# Antibody Fv variants against a bacterial aromatic ring hydroxylase

Target, aromatic ring hydroxylase (possibly one domain): MAPTTAAVLEALKQVYDPEIPVDVVNLGLVYDVTIEDGVVRIKMTTTSPGCPVGDYLAQEVERILGKLDGVEQVRVEFVWDPPWSPELMSAHGRKSLGWG

Starting Fv, with VH and VL each numbered sequentially: VH: QVQLTESGPGLVAPSQSLSITCTVSGFSLSSFDIHWVRQPPGKGLEWLVVIDYNDKKGYNSALKSRLSISKDNSKSQVFLKMNSLQTDDTAMYYCARGNTMRYWGQGTTLTVSS VL: DIELTQSPATLSVTPGDSVSLSCRASQSNPFFLHWYQQKSHESPRLLIKYGDHLASGIPSRFSGSGSGTDFTLSINSVETEDFGMYFCQQSSLMRNTFGGGTKLEIK

The predicted pose of the binder on its target:
Amino acid sequence: MAPTTAAVLEALKQVYDPEIPVDVVNLGLVYDVTIEDGVVRIKMTTTSPGCPVGDYLAQEVERILGKLDGVEQVRVEFVWDPPWSPELMSAHGRKSLGWG
Amino acid sequence: QVQLTESGPGLVAPSQSLSITCTVSGFSLSSFDIHWVRQPPGKGLEWLVVIDYNDKKGYNSALKSRLSISKDNSKSQVFLKMNSLQTDDTAMYYCARGNTMRYWGQGTTLTVSS
Amino acid sequence: DIELTQSPATLSVTPGDSVSLSCRASQSNPFFLHWYQQKSHESPRLLIKYGDHLASGIPSRFSGSGSGTDFTLSINSVETEDFGMYFCQQSSLMRNTFGGGTKLEIK
Repeated sequence: MAPTTAAVLEALKQVYDPEIPVDVVNLGLVYDVTIEDGVVRIKMTTTSPGCPVGDYLAQEVERILGKLDGVEQVRVEFVWDPPWSPELMSAHGRKSLGWG
Repeated sequence: QVQLTESGPGLVAPSQSLSITCTVSGFSLSSFDIHWVRQPPGKGLEWLVVIDYNDKKGYNSALKSRLSISKDNSKSQVFLKMNSLQTDDTAMYYCARGNTMRYWGQGTTLTVSS
Repeated sequence: DIELTQSPATLSVTPGDSVSLSCRASQSNPFFLHWYQQKSHESPRLLIKYGDHLASGIPSRFSGSGSGTDFTLSINSVETEDFGMYFCQQSSLMRNTFGGGTKLEIK
């Protein structure tokens, strides 16, 4: 049985940015989730474009989502339009950094 | 439902080229990675190459100079070519699907012999 | 490429025994480790993915553990259908490597 979008997003909270100690969901890095026939596709960004952090994040996303029931292929697409900004963080993410 | 089927020439002379095809059904090649793996008789598994859903490719570094991979999404086929065959290329050749290789074909035997 | 060394090469056991198979990597990161079973005249079967996660349909007597360079596949109470070859496999940045395998055979 395929996972729900909610289950995917909840699982993605286990993936942390290597530079900012906030998970990718609360940091606002996840732009889209598509689930079809055992394939989970994630559109996401990084806090800094064009650096090797993307490879690290893609591997962590695969490790976490690949363990969900019904997931056979994880696809991660990095996008930078719109560019990430601190305004994309959730209230929880801001609180965990002490920004209030 | 999901099936992968390898087909190839069976017997090839040394110094010739191998061309084998993985024909898939029950899924789209635009959605999944496909791997090639071989196994010489009585020996272990050797990973050869992957082509991902977006046509990006990764190769076994020791064999890269002799390998090429391509696919035709409309025919649901993935093609493996290996040049300059030698007798130690004799093996069962498998294709397999996914980030982890959960679905495998039954394999096709290649014998390289004069 | 990362090299994987499996030990022992052969393990002879009686059904009901519990066993552990070792896979050691030549370097520690970044890669994922998976385990496969292969019975005579069959294609490999995925057992464990990402170090410790049972693949769909695999009995709970199989488990995976380890991190860094040292990984273990455990079979609690070996059954007669478990005899065959076991391979570990790493995946990293469009590159993959299999270990040399461990043969699990009846004593």

All structures and binding outcomes here are computed predictions, not measurements.

## CDR-L1, CDR-L2 and the neighboring VH loops

When VL Pro30 to Met is introduced into the starting design, our first baseline, predicted binding is essentially unchanged. This CDR-L1 proline only grazes Gln59 on the target helix. Methionine packs against it and adds a backbone hydrogen bond, without evident benefit.

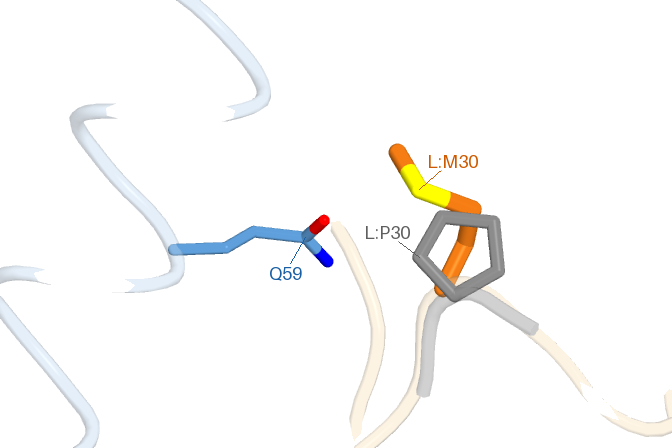
VL Pro30 to Met beside target Gln59, with the old side chain gray, the new one orange and target residues blue. In every panel, a dashed line is a polar contact in that particular model; the discussion ignores those that don't recur across predictions.

Introducing VH Gly98 to Pro with VL Pro30 to Arg keeps predicted affinity level. Both lightly contacting positions become more engaged: CDR-H3 Pro98 packs on target Gln73, and VL Arg30 hydrogen bonds to target Gln59. VH Asp33 gains a salt bridge to target Arg75, but VH Ser30 and Asn99 lose contacts, so gains and losses may cancel.

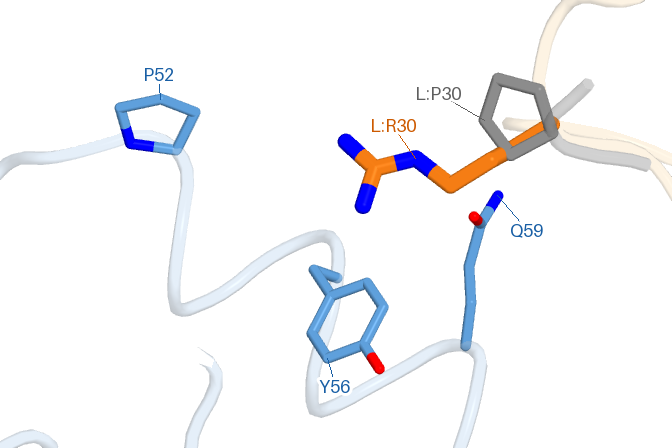
VL Pro30 to Arg with target Pro52, Tyr56 and Gln59.

The variant combining VH Asp33 to Thr and VL Tyr50 to Trp is predicted to bind far less strongly than the baseline. In CDR-H1, threonine preserves aspartate's hydrogen bonds to target Gln73. In CDR-L2, tryptophan loses tyrosine's hydrogen bond to target Glu62 and its packing on Gly66. That makes the larger ring a suspect, though neither mutation is tested alone.

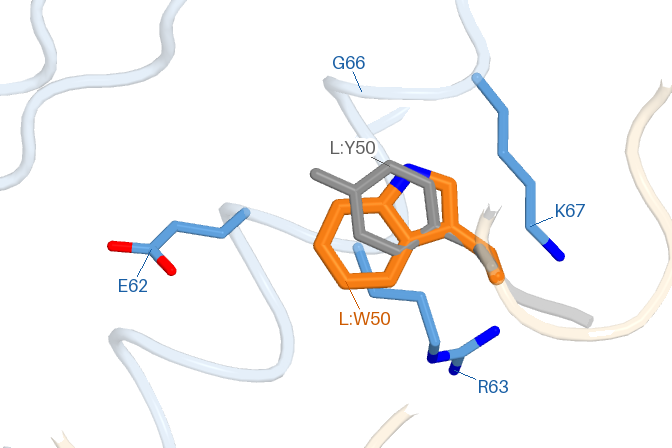
VL Tyr50 to Trp with target Glu62, Arg63, Gly66 and Lys67.

With VL Pro30 to Ala, modelled binding stays about the same. Alanine brushes target Gln59 just as proline does, suggesting that the proline ring is dispensable.

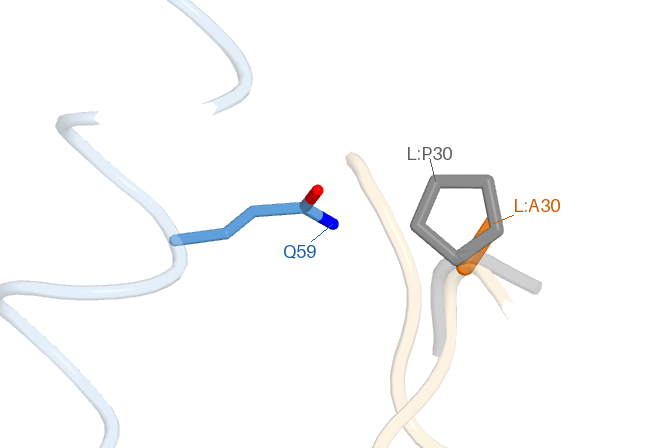
VL Pro30 to Ala beside target Gln59.

Introducing VL Phe32 to Ser raises predicted affinity. The CDR-L1 phenylalanine lies against target Gln59, Glu62 and Arg63, whereas serine barely reaches Arg63. The contacts alone do not explain the gain; perhaps the bulky ring fits poorly against this polar helix face. Ser32 enters the baseline.

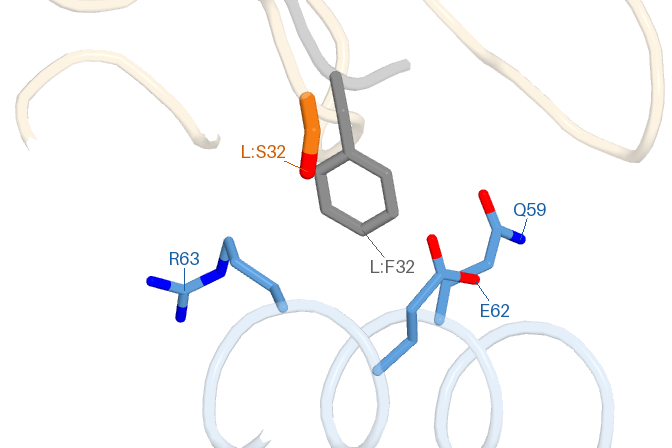
VL Phe32 to Ser with target Gln59, Glu62 and Arg63.

## Around the target's Arg75, Lys67 and Gln59

The VH Tyr53 to Arg variant is predicted to bind less strongly than the baseline. This CDR-H2 tyrosine packs against Arg75 on a target strand. Arginine still packs there but brings two positive charges together, a likely source of repulsion. Tyrosine stays.

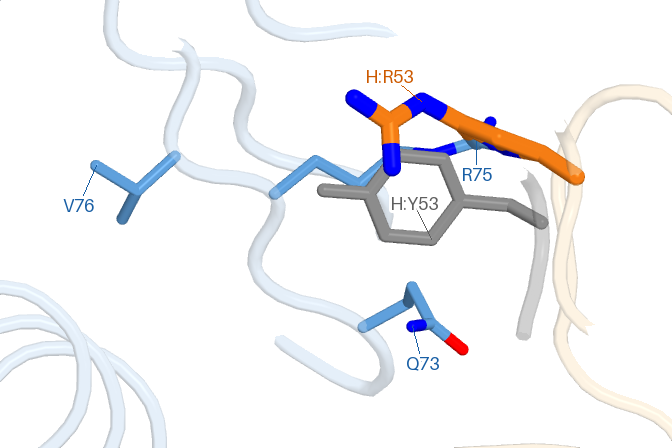
VH Tyr53 to Arg with target Gln73, Arg75 and Val76.

When VL His53 to Lys is introduced, predicted binding improves. Like histidine, this CDR-L2 lysine packs on target Lys67 and hydrogen bonds to its backbone. It also forms a salt bridge with target Asp69, plausibly the benefit of a longer, reliably charged side chain. VL Pro30 meanwhile gains a backbone hydrogen bond to target Gln59. Lys53 is carried forward.

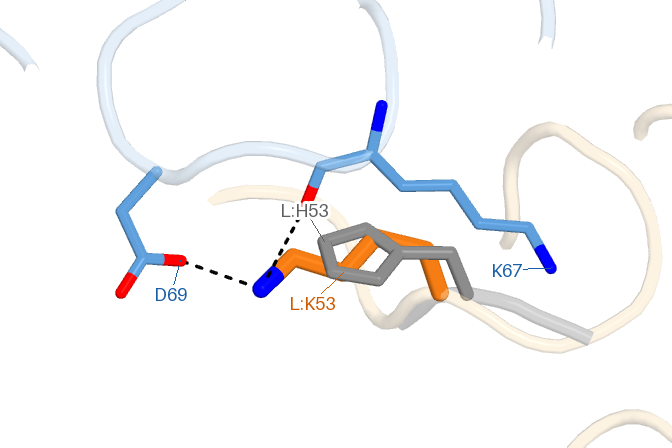
VL His53 to Lys with target Lys67 and Asp69.

Introducing VL Pro30 to Met into this updated baseline leaves computed affinity about level. Methionine now packs on target Tyr56, while the backbone hydrogen bonds from VL positions 30 and 93 to target Gln59 disappear. The contacts shift without a net advantage, so proline remains.

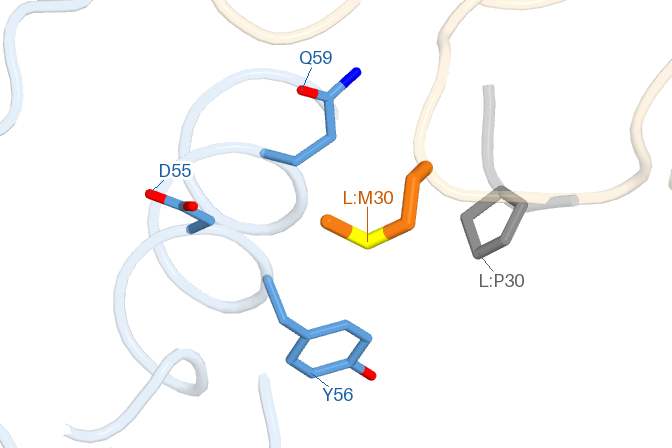
VL Pro30 to Met with target Asp55, Tyr56 and Gln59.

## CDR-L2, CDR-H3 and adjoining positions

The VL Gly51 to Glu variant is expected to bind about as strongly as the baseline. Glycine has no stable target contact, while glutamate forms a salt bridge with target Arg63. The cost of stripping water from both charges may offset their attraction. The mutation is not adopted here.

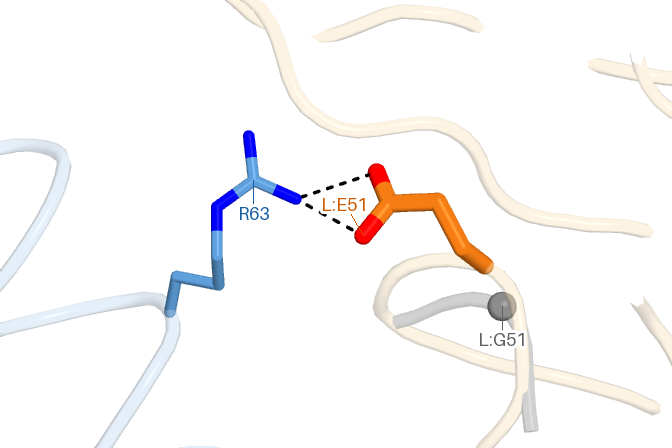
VL Gly51 to Glu beside target Arg63.

When VH Gly98 to Arg is introduced, predicted binding weakens sharply. Glycine only skims target Glu72 and Gln73; arginine packs on Glu72 and bonds to its backbone, without a salt bridge. VH Asp33 and Asn99 both lose backbone hydrogen bonds to target Gln73, and Asn99 leaves Glu62. The proline variant tolerated the same Asn99 losses, so the trouble may be arginine's length and charge, or the additional Asp33 loss.

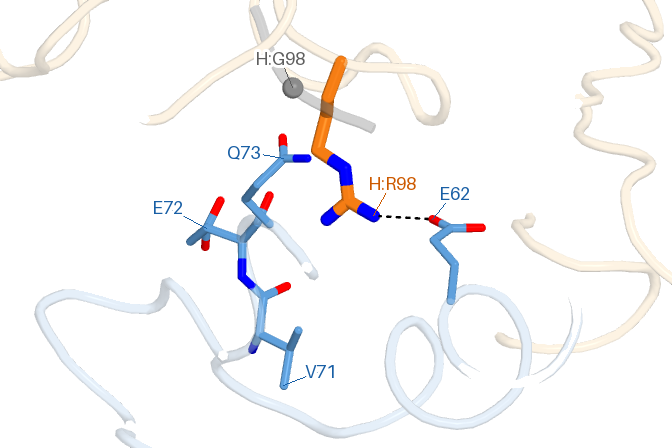
VH Gly98 to Arg with target Glu62, Val71, Glu72 and Gln73.

Introducing VL Ser32 to Gly with VL Tyr50 to Phe lowers predicted affinity. Glycine gives up serine's faint contact with target Arg63. Phenylalanine still packs on target Arg63, Gly66 and Lys67 but, lacking the hydroxyl, loses Glu62. Backbone bonds to target Gln59 and Gln73 also go. The missing hydroxyl is a plausible cause, though glycine could also loosen CDR-L1.

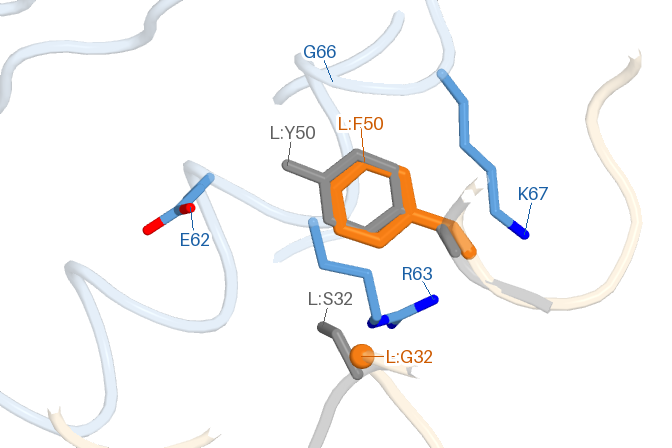
VL Tyr50 to Phe and VL Ser32 to Gly with target Glu62, Arg63, Gly66 and Lys67.

The variant pairing VH Phe32 to Leu with VL Tyr50 to Pro is predicted to bind far less strongly. In the baseline, VH Phe32 covers target Val39, Glu72 and Gln73, while VL Tyr50 rests on the helix. With both aromatic rings gone, the complex cannot be modelled reliably, so new contacts are unknown and the loss cannot be assigned to either mutation.

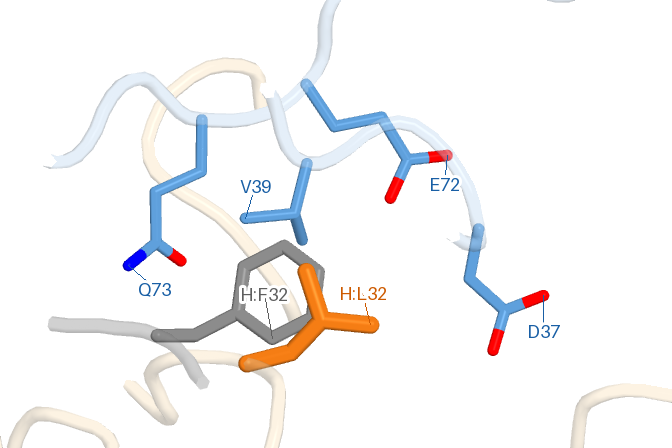
VH Phe32 to Leu with target Asp37, Val39, Glu72 and Gln73.

When VH Tyr103 to Asn and VL Tyr50 to His are introduced together, modelled binding weakens. The CDR-H3 change removes only a marginal contact with target Glu72. Histidine, like phenylalanine, keeps the other helix packing but loses target Glu62. This again points toward tyrosine's hydroxyl, without isolating it.

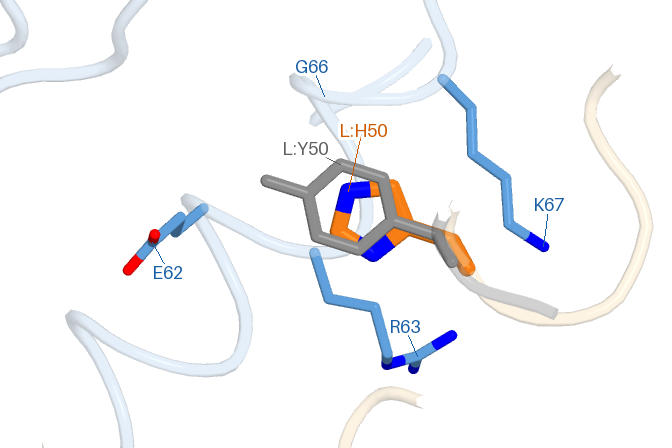
VL Tyr50 to His with target Glu62, Arg63, Gly66 and Lys67.

Introducing VH Asn99 to Gln roughly preserves predicted affinity. The longer amide keeps the hydrogen bond to the target Val74 backbone and the packing on Glu62 and Gln73. It trades a backbone bond to Gln73 for packing on Val74, apparently an even exchange. Asparagine stays.

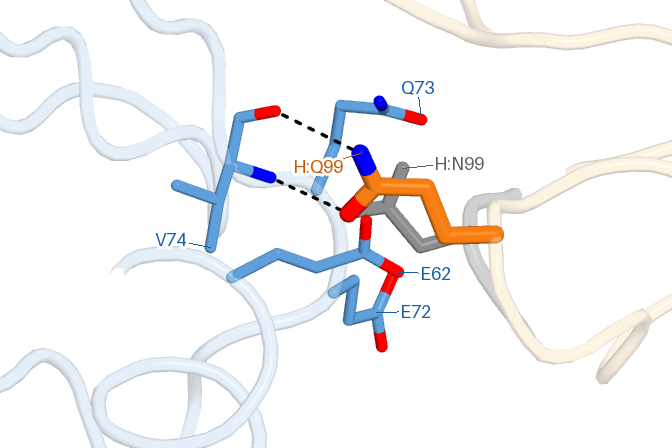
VH Asn99 to Gln with target Glu62, Glu72, Gln73 and Val74.

## The VL loops along the target helix

The variant combining VL Ser32 to Leu and VL Gly51 to Glu is predicted to bind more strongly than the baseline. Leucine packs on target Glu62 and Arg63, where serine makes little contact, and glutamate again pairs with Arg63. VL Phe31 and Tyr50 gain backbone hydrogen bonds to target Arg63 and Lys67, respectively. Since Glu51 alone is neutral, leucine probably matters, either by itself or in partnership. It may fill space without phenylalanine's bulk. Both mutations join the baseline.

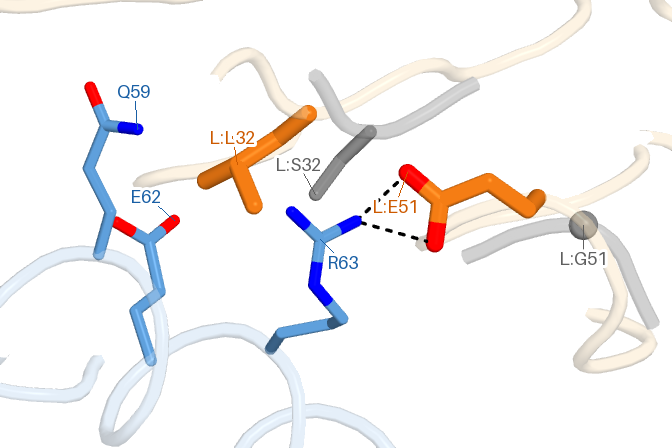
VL Ser32 to Leu and VL Gly51 to Glu with target Gln59, Glu62 and Arg63.

When VL Lys53 to Arg is introduced, predicted binding is essentially unchanged. Arginine reproduces the contacts with target Lys67 and the salt bridge to Asp69, suggesting that either long cation serves. Lysine is retained.

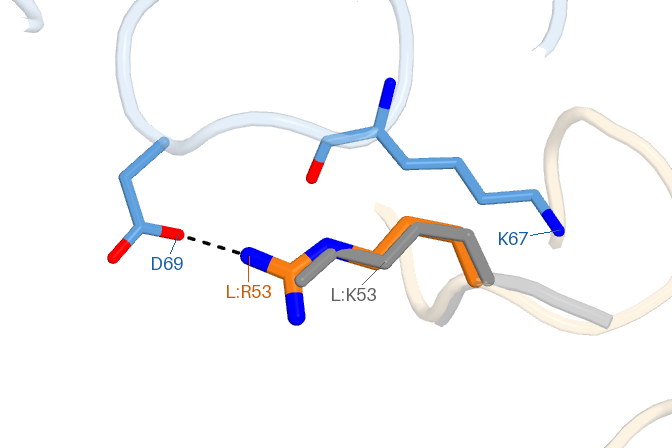
VL Lys53 to Arg with target Lys67 and Asp69.

Introducing VL Leu93 to Lys keeps computed affinity about the same. The CDR-L3 leucine packs on target Asp55 and makes a backbone hydrogen bond to Gln59. Lysine only grazes both, and VL Ser92 loses its bond to Gln59. These contacts appear to contribute little, and the baseline stands.

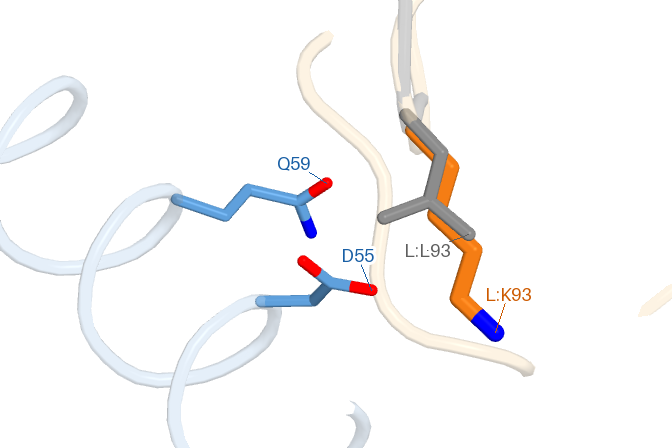
VL Leu93 to Lys with target Asp55 and Gln59.

## The design and its target

The best design carries VL Phe32 to Leu, Gly51 to Glu and His53 to Lys, with VH unchanged. Its interface is confidently modelled, and it is predicted to bind far more strongly than the starting Fv.

Final sequence: VH: QVQLTESGPGLVAPSQSLSITCTVSGFSLSSFDIHWVRQPPGKGLEWLVVIDYNDKKGYNSALKSRLSISKDNSKSQVFLKMNSLQTDDTAMYYCARGNTMRYWGQGTTLTVSS VL: DIELTQSPATLSVTPGDSVSLSCRASQSNPFLLHWYQQKSHESPRLLIKYEDKLASGIPSRFSGSGSGTDFTLSINSVETEDFGMYFCQQSSLMRNTFGGGTKLEIK

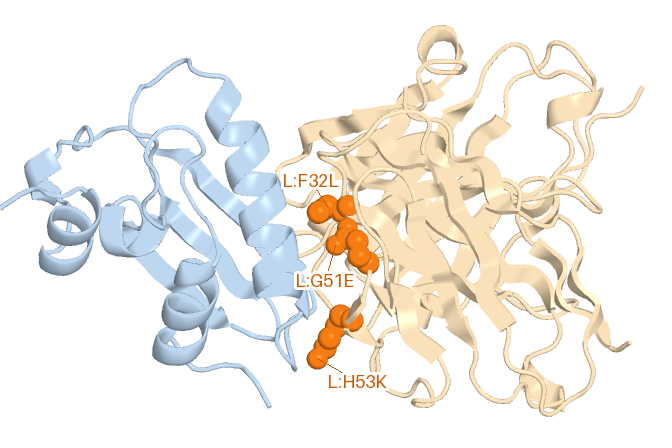
The final complex, with the target pale blue, the binder pale orange and side chains that differ from the start as orange spheres.

Along the target helix, the predictions favor tyrosine at VL 50, packing from Glu62 to Lys67 and hydrogen bonding to Glu62. Every variant replacing it fares worse, although each carries a second mutation. Around it, they favor complementary charges: VL Glu51 facing target Arg63, VL Asp52 facing Lys67, and lysine or arginine at VL 53 facing Asp69. At VL 32, serine is preferred to phenylalanine, and leucine together with Glu51 does best.

On the target's strands and adjoining loop, the favored design keeps VH Phe32 over Val39, VH Tyr53 against Arg75, and VH Arg97 and Arg102 paired with Glu72. VH Asp33 hydrogen bonds to target Gln73, and either amide side chain at VH 99 bonds to the Val74 backbone.

The predictions argue against arginine at VH 53 or VH 98, and against giving up VL Tyr50. VL 30 and VL 93, near target Gln59, tolerate the substitutions tried but offer no predicted gain.